# Single substitutions in a nanobody against a halobacterial HEAT repeat protein

The target was a HEAT repeat domain-containing protein from Halobacteria, possibly a single domain of it. The binding site spanned a partly hydrophobic, arginine-rich helical surface and its adjoining loops. All structures and outcomes here were computed, not measured.

Target sequence: MSSPRSLFRTVVNKNAPHETRKAAIGELAEIDATTQLRVIVVADGLTGSVRRNALNALGRCRATRELGALVDDASLPTALRERADQLR

Starting nanobody (VHH) sequence: QVQLVESGGGMVQPGGSLRLSCAASGFTIRKAYMSWVRRAPGKGPEWVSDIYGADLITYYADSVKGRFTISRDNAKNTLYLQMNSLKPEDTALYYCVKIAIGDSGGPDSWGQGTQVTVSS

Residues were numbered sequentially along each chain, without an antibody scheme. In the starting model, binder Y33 (CDR1) and Y52 (CDR2) lay against target F8 and V39. Binder D50, D55 and D108 formed salt bridges with target R5, R38 and R9, respectively, and CDR3 also reached target V12, K14, L46 and T47. Each mutant was made from, and compared with, the best design so far.

## 1. Y33F

Predicted affinity rose with Y33F in CDR1, and the substitution was carried forward. Phenylalanine kept the tyrosine's contacts with target F8 and V39 and added V12, although a few contacts elsewhere were lost. Removing the hydroxyl probably suited the ring better to this hydrophobic patch.

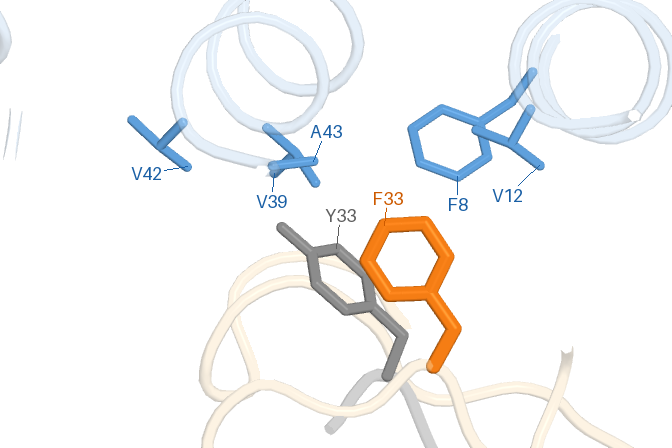
Y33F with target F8, V12, V39, V42 and A43, showing the old side chain in gray, the new one in orange and target residues in blue. Only one of the repeated predictions is pictured each time, with dashes for its possible hydrogen bonds; the text follows the consensus of the predictions, so the two can differ.

## 2. F33Q

The F33Q mutant ranked far lower. Phenylalanine had covered target F8, V12 and V39, whereas the glutamine mutant could not be placed reliably on the target. A flexible, polar amide was presumably a poor replacement for a ring among nonpolar side chains.

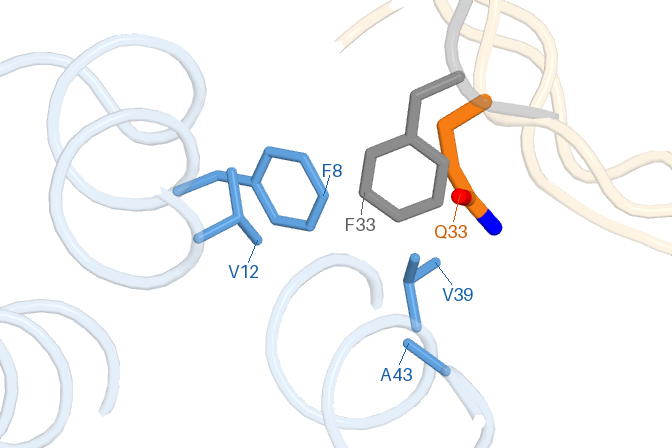
F33Q shown with target F8, V12, V39 and A43.

## 3. L56Y

With L56Y in CDR2, the modelled interaction got weaker. Leucine had rested against target V39, but tyrosine found no consistent partner. The larger, more rigid side chain may have been unable to occupy the same spot.

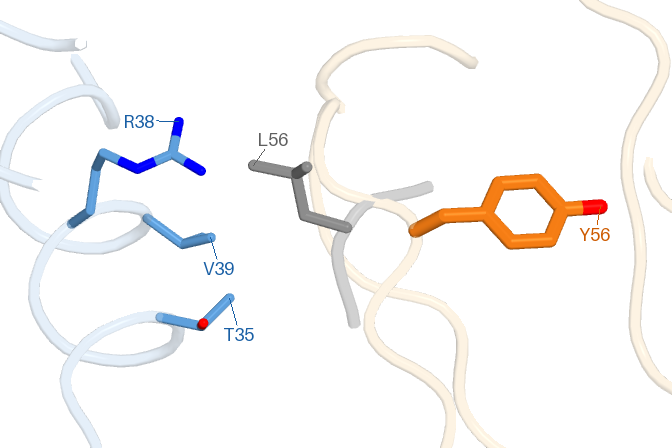
L56Y in a view of target T35, R38 and V39.

## 4. L56G

L56G was expected to reduce affinity. Removing the side chain eliminated its contact with target V39, and binder F33 lost target V12, although binder D50 gained packing against target R5. Both a larger and a smaller residue had now lost V39, suggesting that leucine's fit was useful.

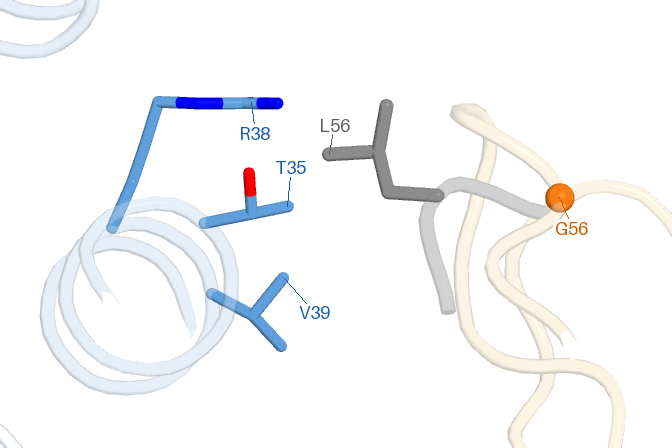
L56G alongside target T35, R38 and V39.

## 5. I57V

After I57V in CDR2, predicted affinity fell. Isoleucine had spanned T35, Q36 and V39 on a target helix, while valine reached only T35. Because both residues are hydrophobic and beta-branched, the shorter reach was the likely cause.

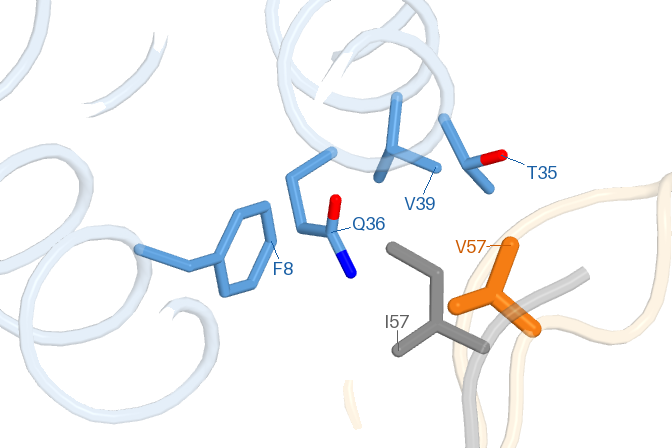
I57V with target F8, T35, Q36 and V39.

## 6. I99W

The CDR3 mutant I99W ranked lower. Tryptophan lay against target R9 just as isoleucine had, so the added bulk brought no new partner. The contacts did not explain the decline.

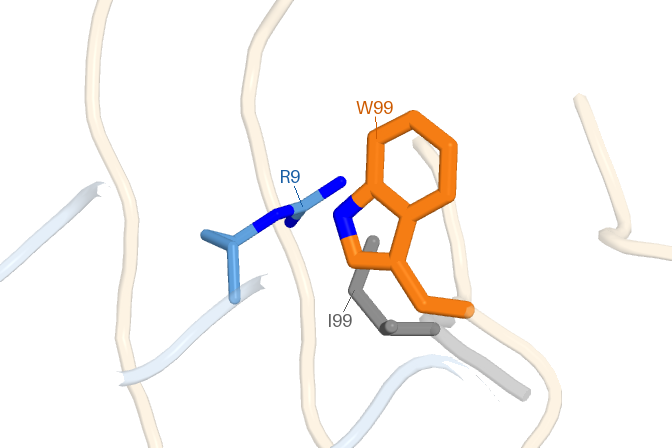
I99W beside target R9.

## 7. G102D

G102D in CDR3 made the modelled interaction much stronger and was carried forward with Y33F. Glycine had only grazed target K14 and G45. Aspartate formed a salt bridge with target R21, packed against L46 and T47, and hydrogen-bonded to the T47 backbone, while its own backbone bonded to that of G45. Binder I101 exchanged target V12 for L46. The short, acidic side chain appeared to anchor CDR3 by engaging a positive charge and an exposed loop backbone together.

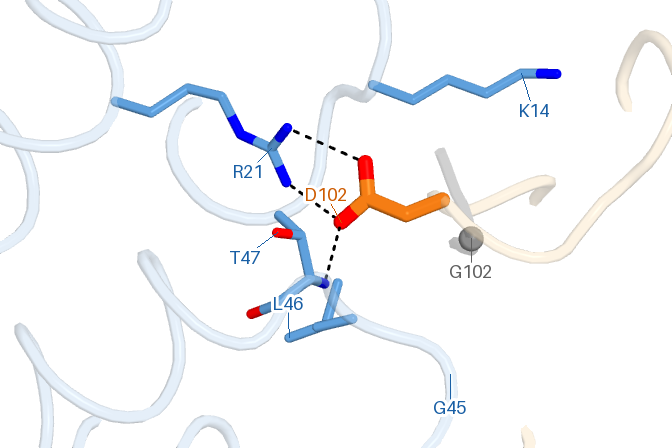
G102D among target K14, R21, G45, L46 and T47.

## 8. G106Q

Predicted affinity fell sharply with G106Q in CDR3. The glycine backbone had hydrogen-bonded to target K14, which glutamine scarcely reached. Binder D102 also lost its links to target R21, G45 and L46. Glycine can adopt backbone angles that are unfavorable for other residues, and may have allowed the loop shape that positioned D102.

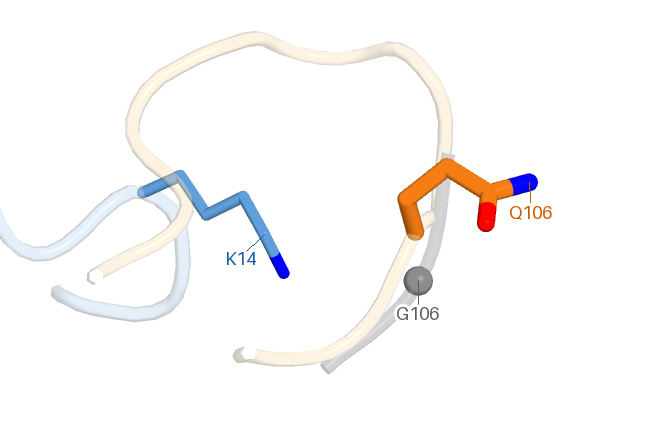
G106Q shown with target K14.

## 9. D102H

The D102H mutant ranked lower. Histidine only rested against target G45, giving up the aspartate's R21 salt bridge and its hydrogen bonds to the target loop. Neighboring binder D103 took over the pairing with R21, which apparently did not make up for the missing carboxylate at position 102.

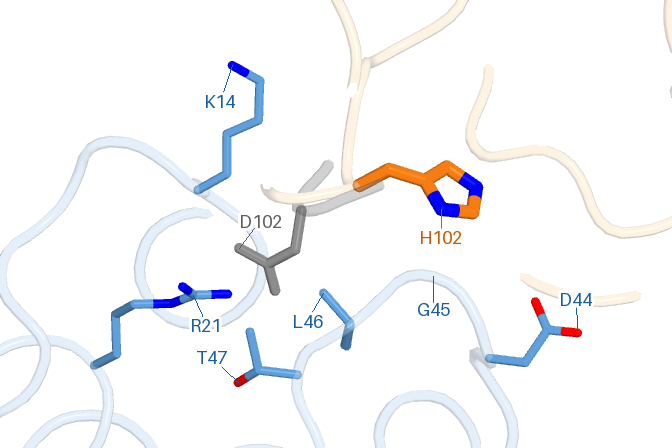
D102H with target K14, R21 and D44 through T47.

## 10. F33S

F33S was expected to reduce affinity greatly. Serine maintained none of the ring's contacts with target F8, V12 and V39, and target R21 switched from binder D102 to D103. As with glutamine, a polar residue seemed unable to cover the hydrophobic patch.

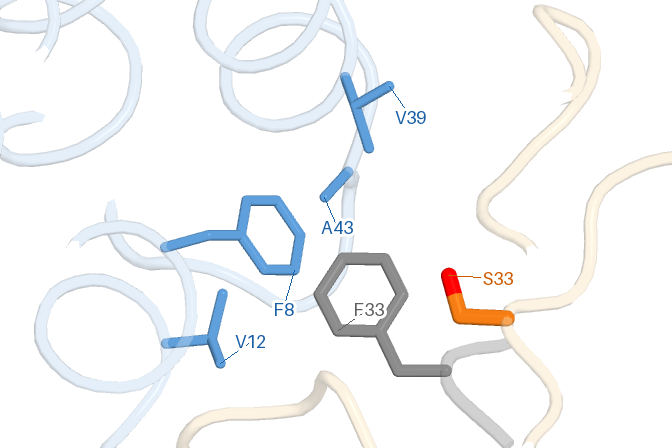
F33S in a view of target F8, V12, V39 and A43.

## 11. D50I

With D50I in CDR2, the design ranked far lower. Aspartate had formed a salt bridge with target R5, and the mutant yielded no dependable binding geometry. Isoleucine cannot balance an arginine's charge, so the result suggested that this pair helped to orient the nanobody.

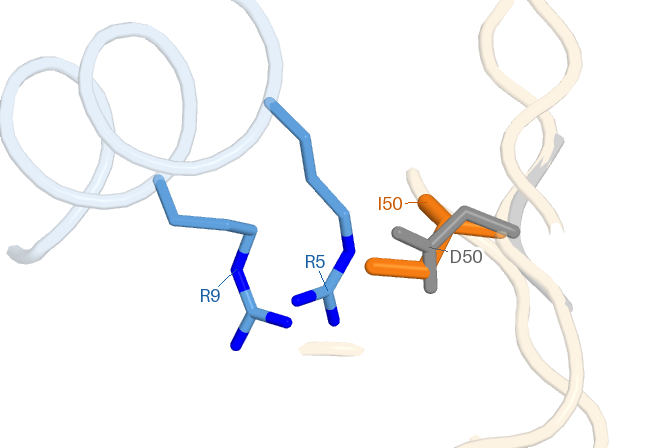
D50I overlaid on the earlier design's pose, with target R5 and R9.

## 12. Y59I

The modelled interaction got much weaker with Y59I in CDR2. Tyrosine had packed against target P4 and R5 and hydrogen-bonded to Q36, whereas isoleucine simply lay against T35 and Q36. The nanobody shifted, moving its Y52 from target F8 and R9 to V39, V42 and A43. The ring and hydroxyl of Y59 may together have held it in register.

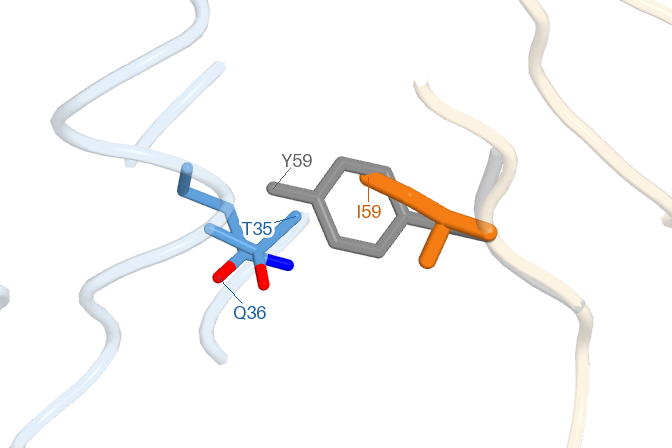
Y59I with target T35 and Q36, the old binder superimposed on the new pose.

## 13. P107K

P107K in CDR3 caused a large fall in predicted affinity. Neither proline nor lysine made a persistent target contact, yet binder D102 lost target R21, G45 and L46, and binder D103 paired with R21 instead. The effect was probably indirect, with proline's restricted backbone having supported the shape of CDR3.

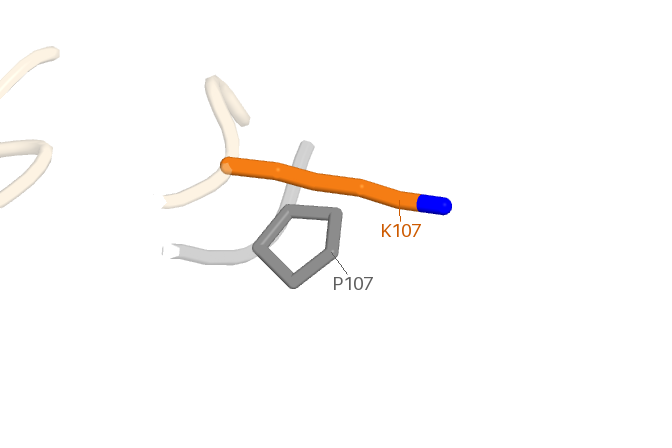
P107K, with no target residue near enough to be drawn.

## 14. A100N

The CDR3 mutant A100N ranked much lower. Alanine had only brushed target V12 and K14, and asparagine gained a backbone hydrogen bond to K14. However, binder D102 again disengaged from target R21, G45 and L46, leaving R21 to binder D103. The larger residue appeared to gain a local bond at the cost of a more valuable loop arrangement.

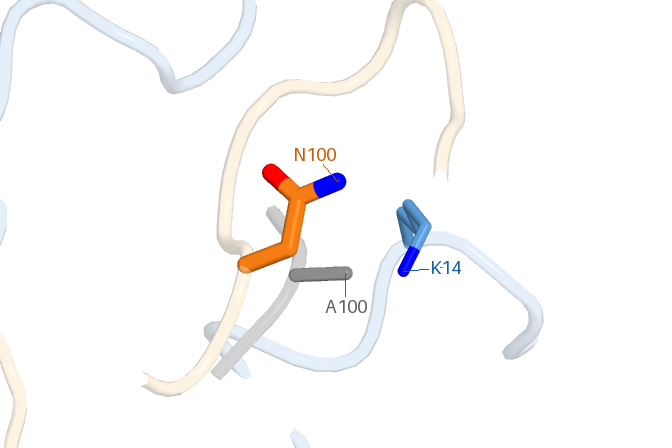
A100N beside target K14.

## 15. D103K

Predicted affinity was essentially unchanged by D103K in CDR3, which was not retained. Lysine preserved the packing and backbone hydrogen bond with target G45 and added a bond to the backbone of target D44. Elsewhere, binder D55 lost its salt bridge with target R38. Tolerance of a charge reversal suggested that position 103 acted mainly through its backbone.

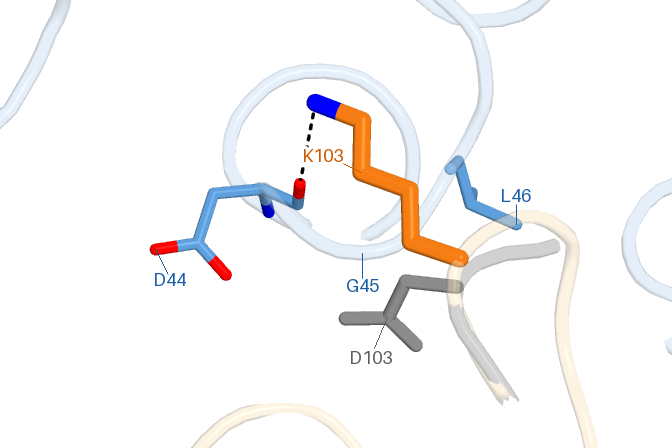
D103K alongside target D44, G45 and L46.

## 16. D55Y

D55Y in CDR2 ranked about the same and was not carried forward. Aspartate had paired with target R38 and touched V39, while tyrosine made no lasting contact. This salt bridge therefore seemed to contribute little, as can happen when water solvates the separated charges well.

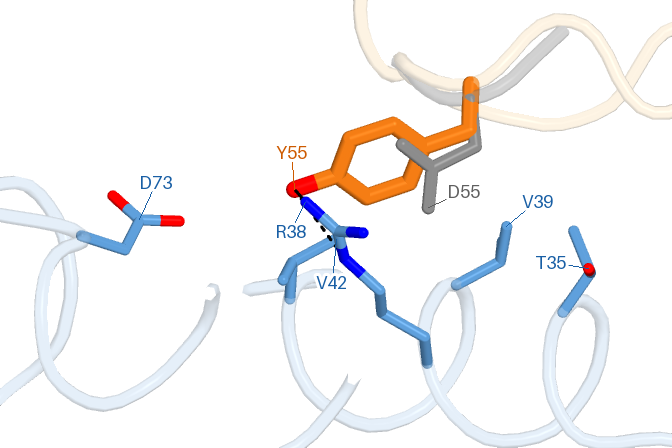
D55Y with target T35, R38, V39, V42 and D73.

## 17. S104Y

S104Y in CDR3 was expected to reduce affinity substantially. The serine backbone had hydrogen-bonded to target K14, but tyrosine had no regular partner, and binder D102 lost its backbone bond with target G45. The bulky ring may have displaced this stretch of the loop.

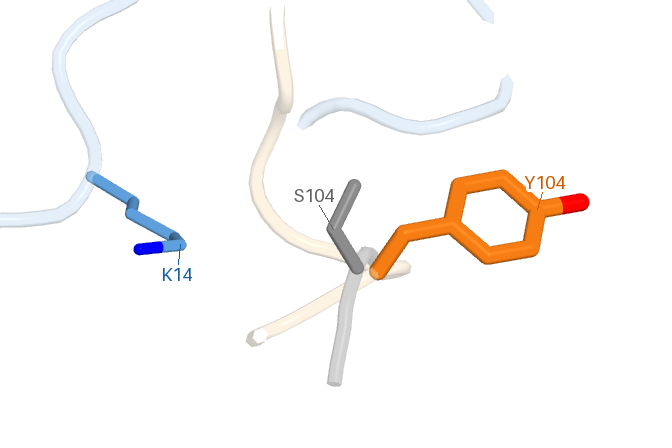
S104Y shown with target K14.

## 18. Y59L

With Y59L, predicted affinity fell steeply. Leucine touched target T35 and Q36 but lacked the tyrosine's packing against P4 and R5 and its hydrogen bond to Q36. The nanobody again shifted, bringing its D55 near the like-charged target D73. Neither aliphatic replacement preserved the pose, suggesting that hydrophobicity alone was insufficient here.

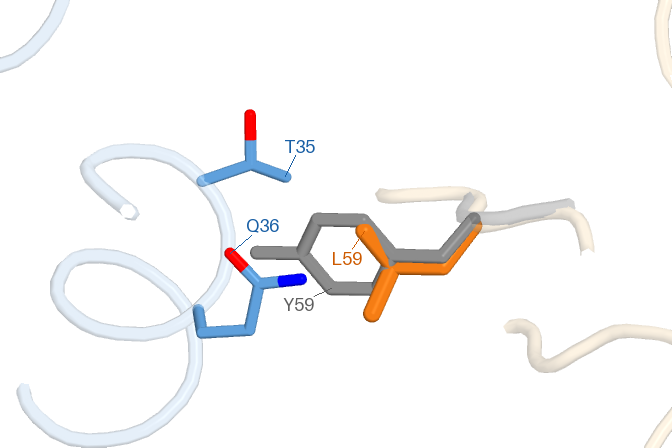
Y59L with target T35 and Q36, the old binder overlaid on the new pose.

## 19. I57L

I57L was expected to enhance affinity and was retained. Leucine kept the isoleucine's contacts with target Q36 and V39 and exchanged T35 for F8, while binder F33 gained target A43. Moving the branch point outward probably directed the same nonpolar volume toward the hydrophobic patch.

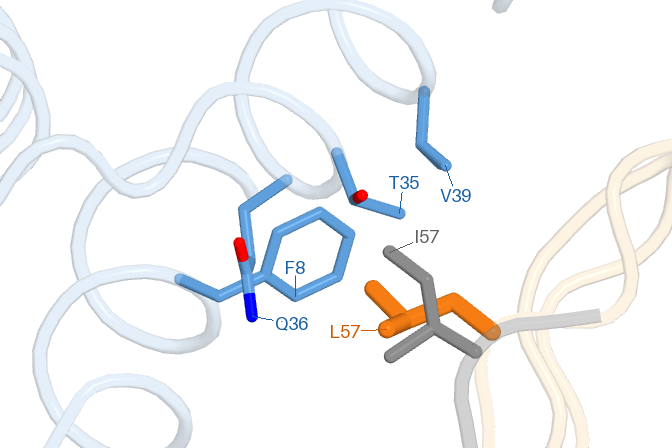
I57L among target F8, T35, Q36 and V39.

## The final design and what the predictions favored

The best design overall was Y33F+I57L+G102D. It ranked far higher than the starting nanobody, and its interface was predicted with confidence.

Final sequence: QVQLVESGGGMVQPGGSLRLSCAASGFTIRKAFMSWVRRAPGKGPEWVSDIYGADLLTYYADSVKGRFTISRDNAKNTLYLQMNSLKPEDTALYYCVKIAIDDSGGPDSWGQGTQVTVSS

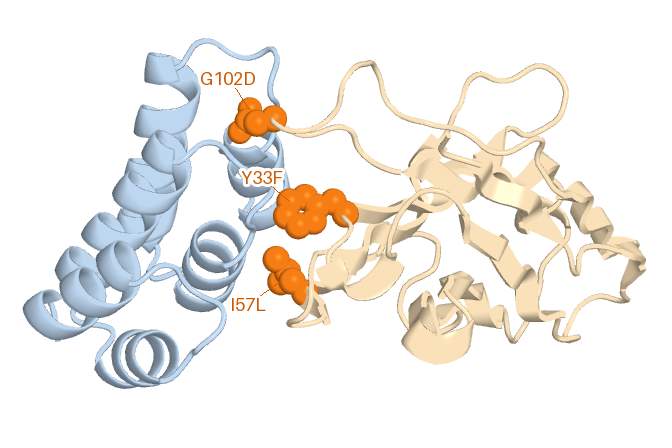
The final complex, with the target in pale blue, the binder in pale orange and the side chains of Y33F+I57L+G102D as orange spheres.

On the target's helices, the predictions favored nonpolar cover for F8, V12, V39 and A43. Phenylalanine served best at binder position 33, supported by leucines at 56 and 57 and by Y52 against target F8 and R9. Beside this patch, they favored an aspartate at binder position 50 to pair with target R5, and a tyrosine at 59 to lie against R5 and hydrogen-bond to Q36.

At the target's G45 to T47 loop, the preferred partner was an aspartate at binder position 102, which could also reach target R21. Its placement appeared to depend on small or conformationally distinctive CDR3 neighbors: A100, S104, G106 and P107. By contrast, binder D55 and D103 each tolerated the one replacement tested, so not every charge or salt bridge mattered equally.

The predictions argued against polar residues at binder position 33, loss of the charge at 50 or 102, a shorter side chain at 57, aliphatic residues at 59, and large rings at 56 or 99. They strongly disfavored added bulk at 100, 104, 106 and 107, even where the original residue had little or no contact with the target.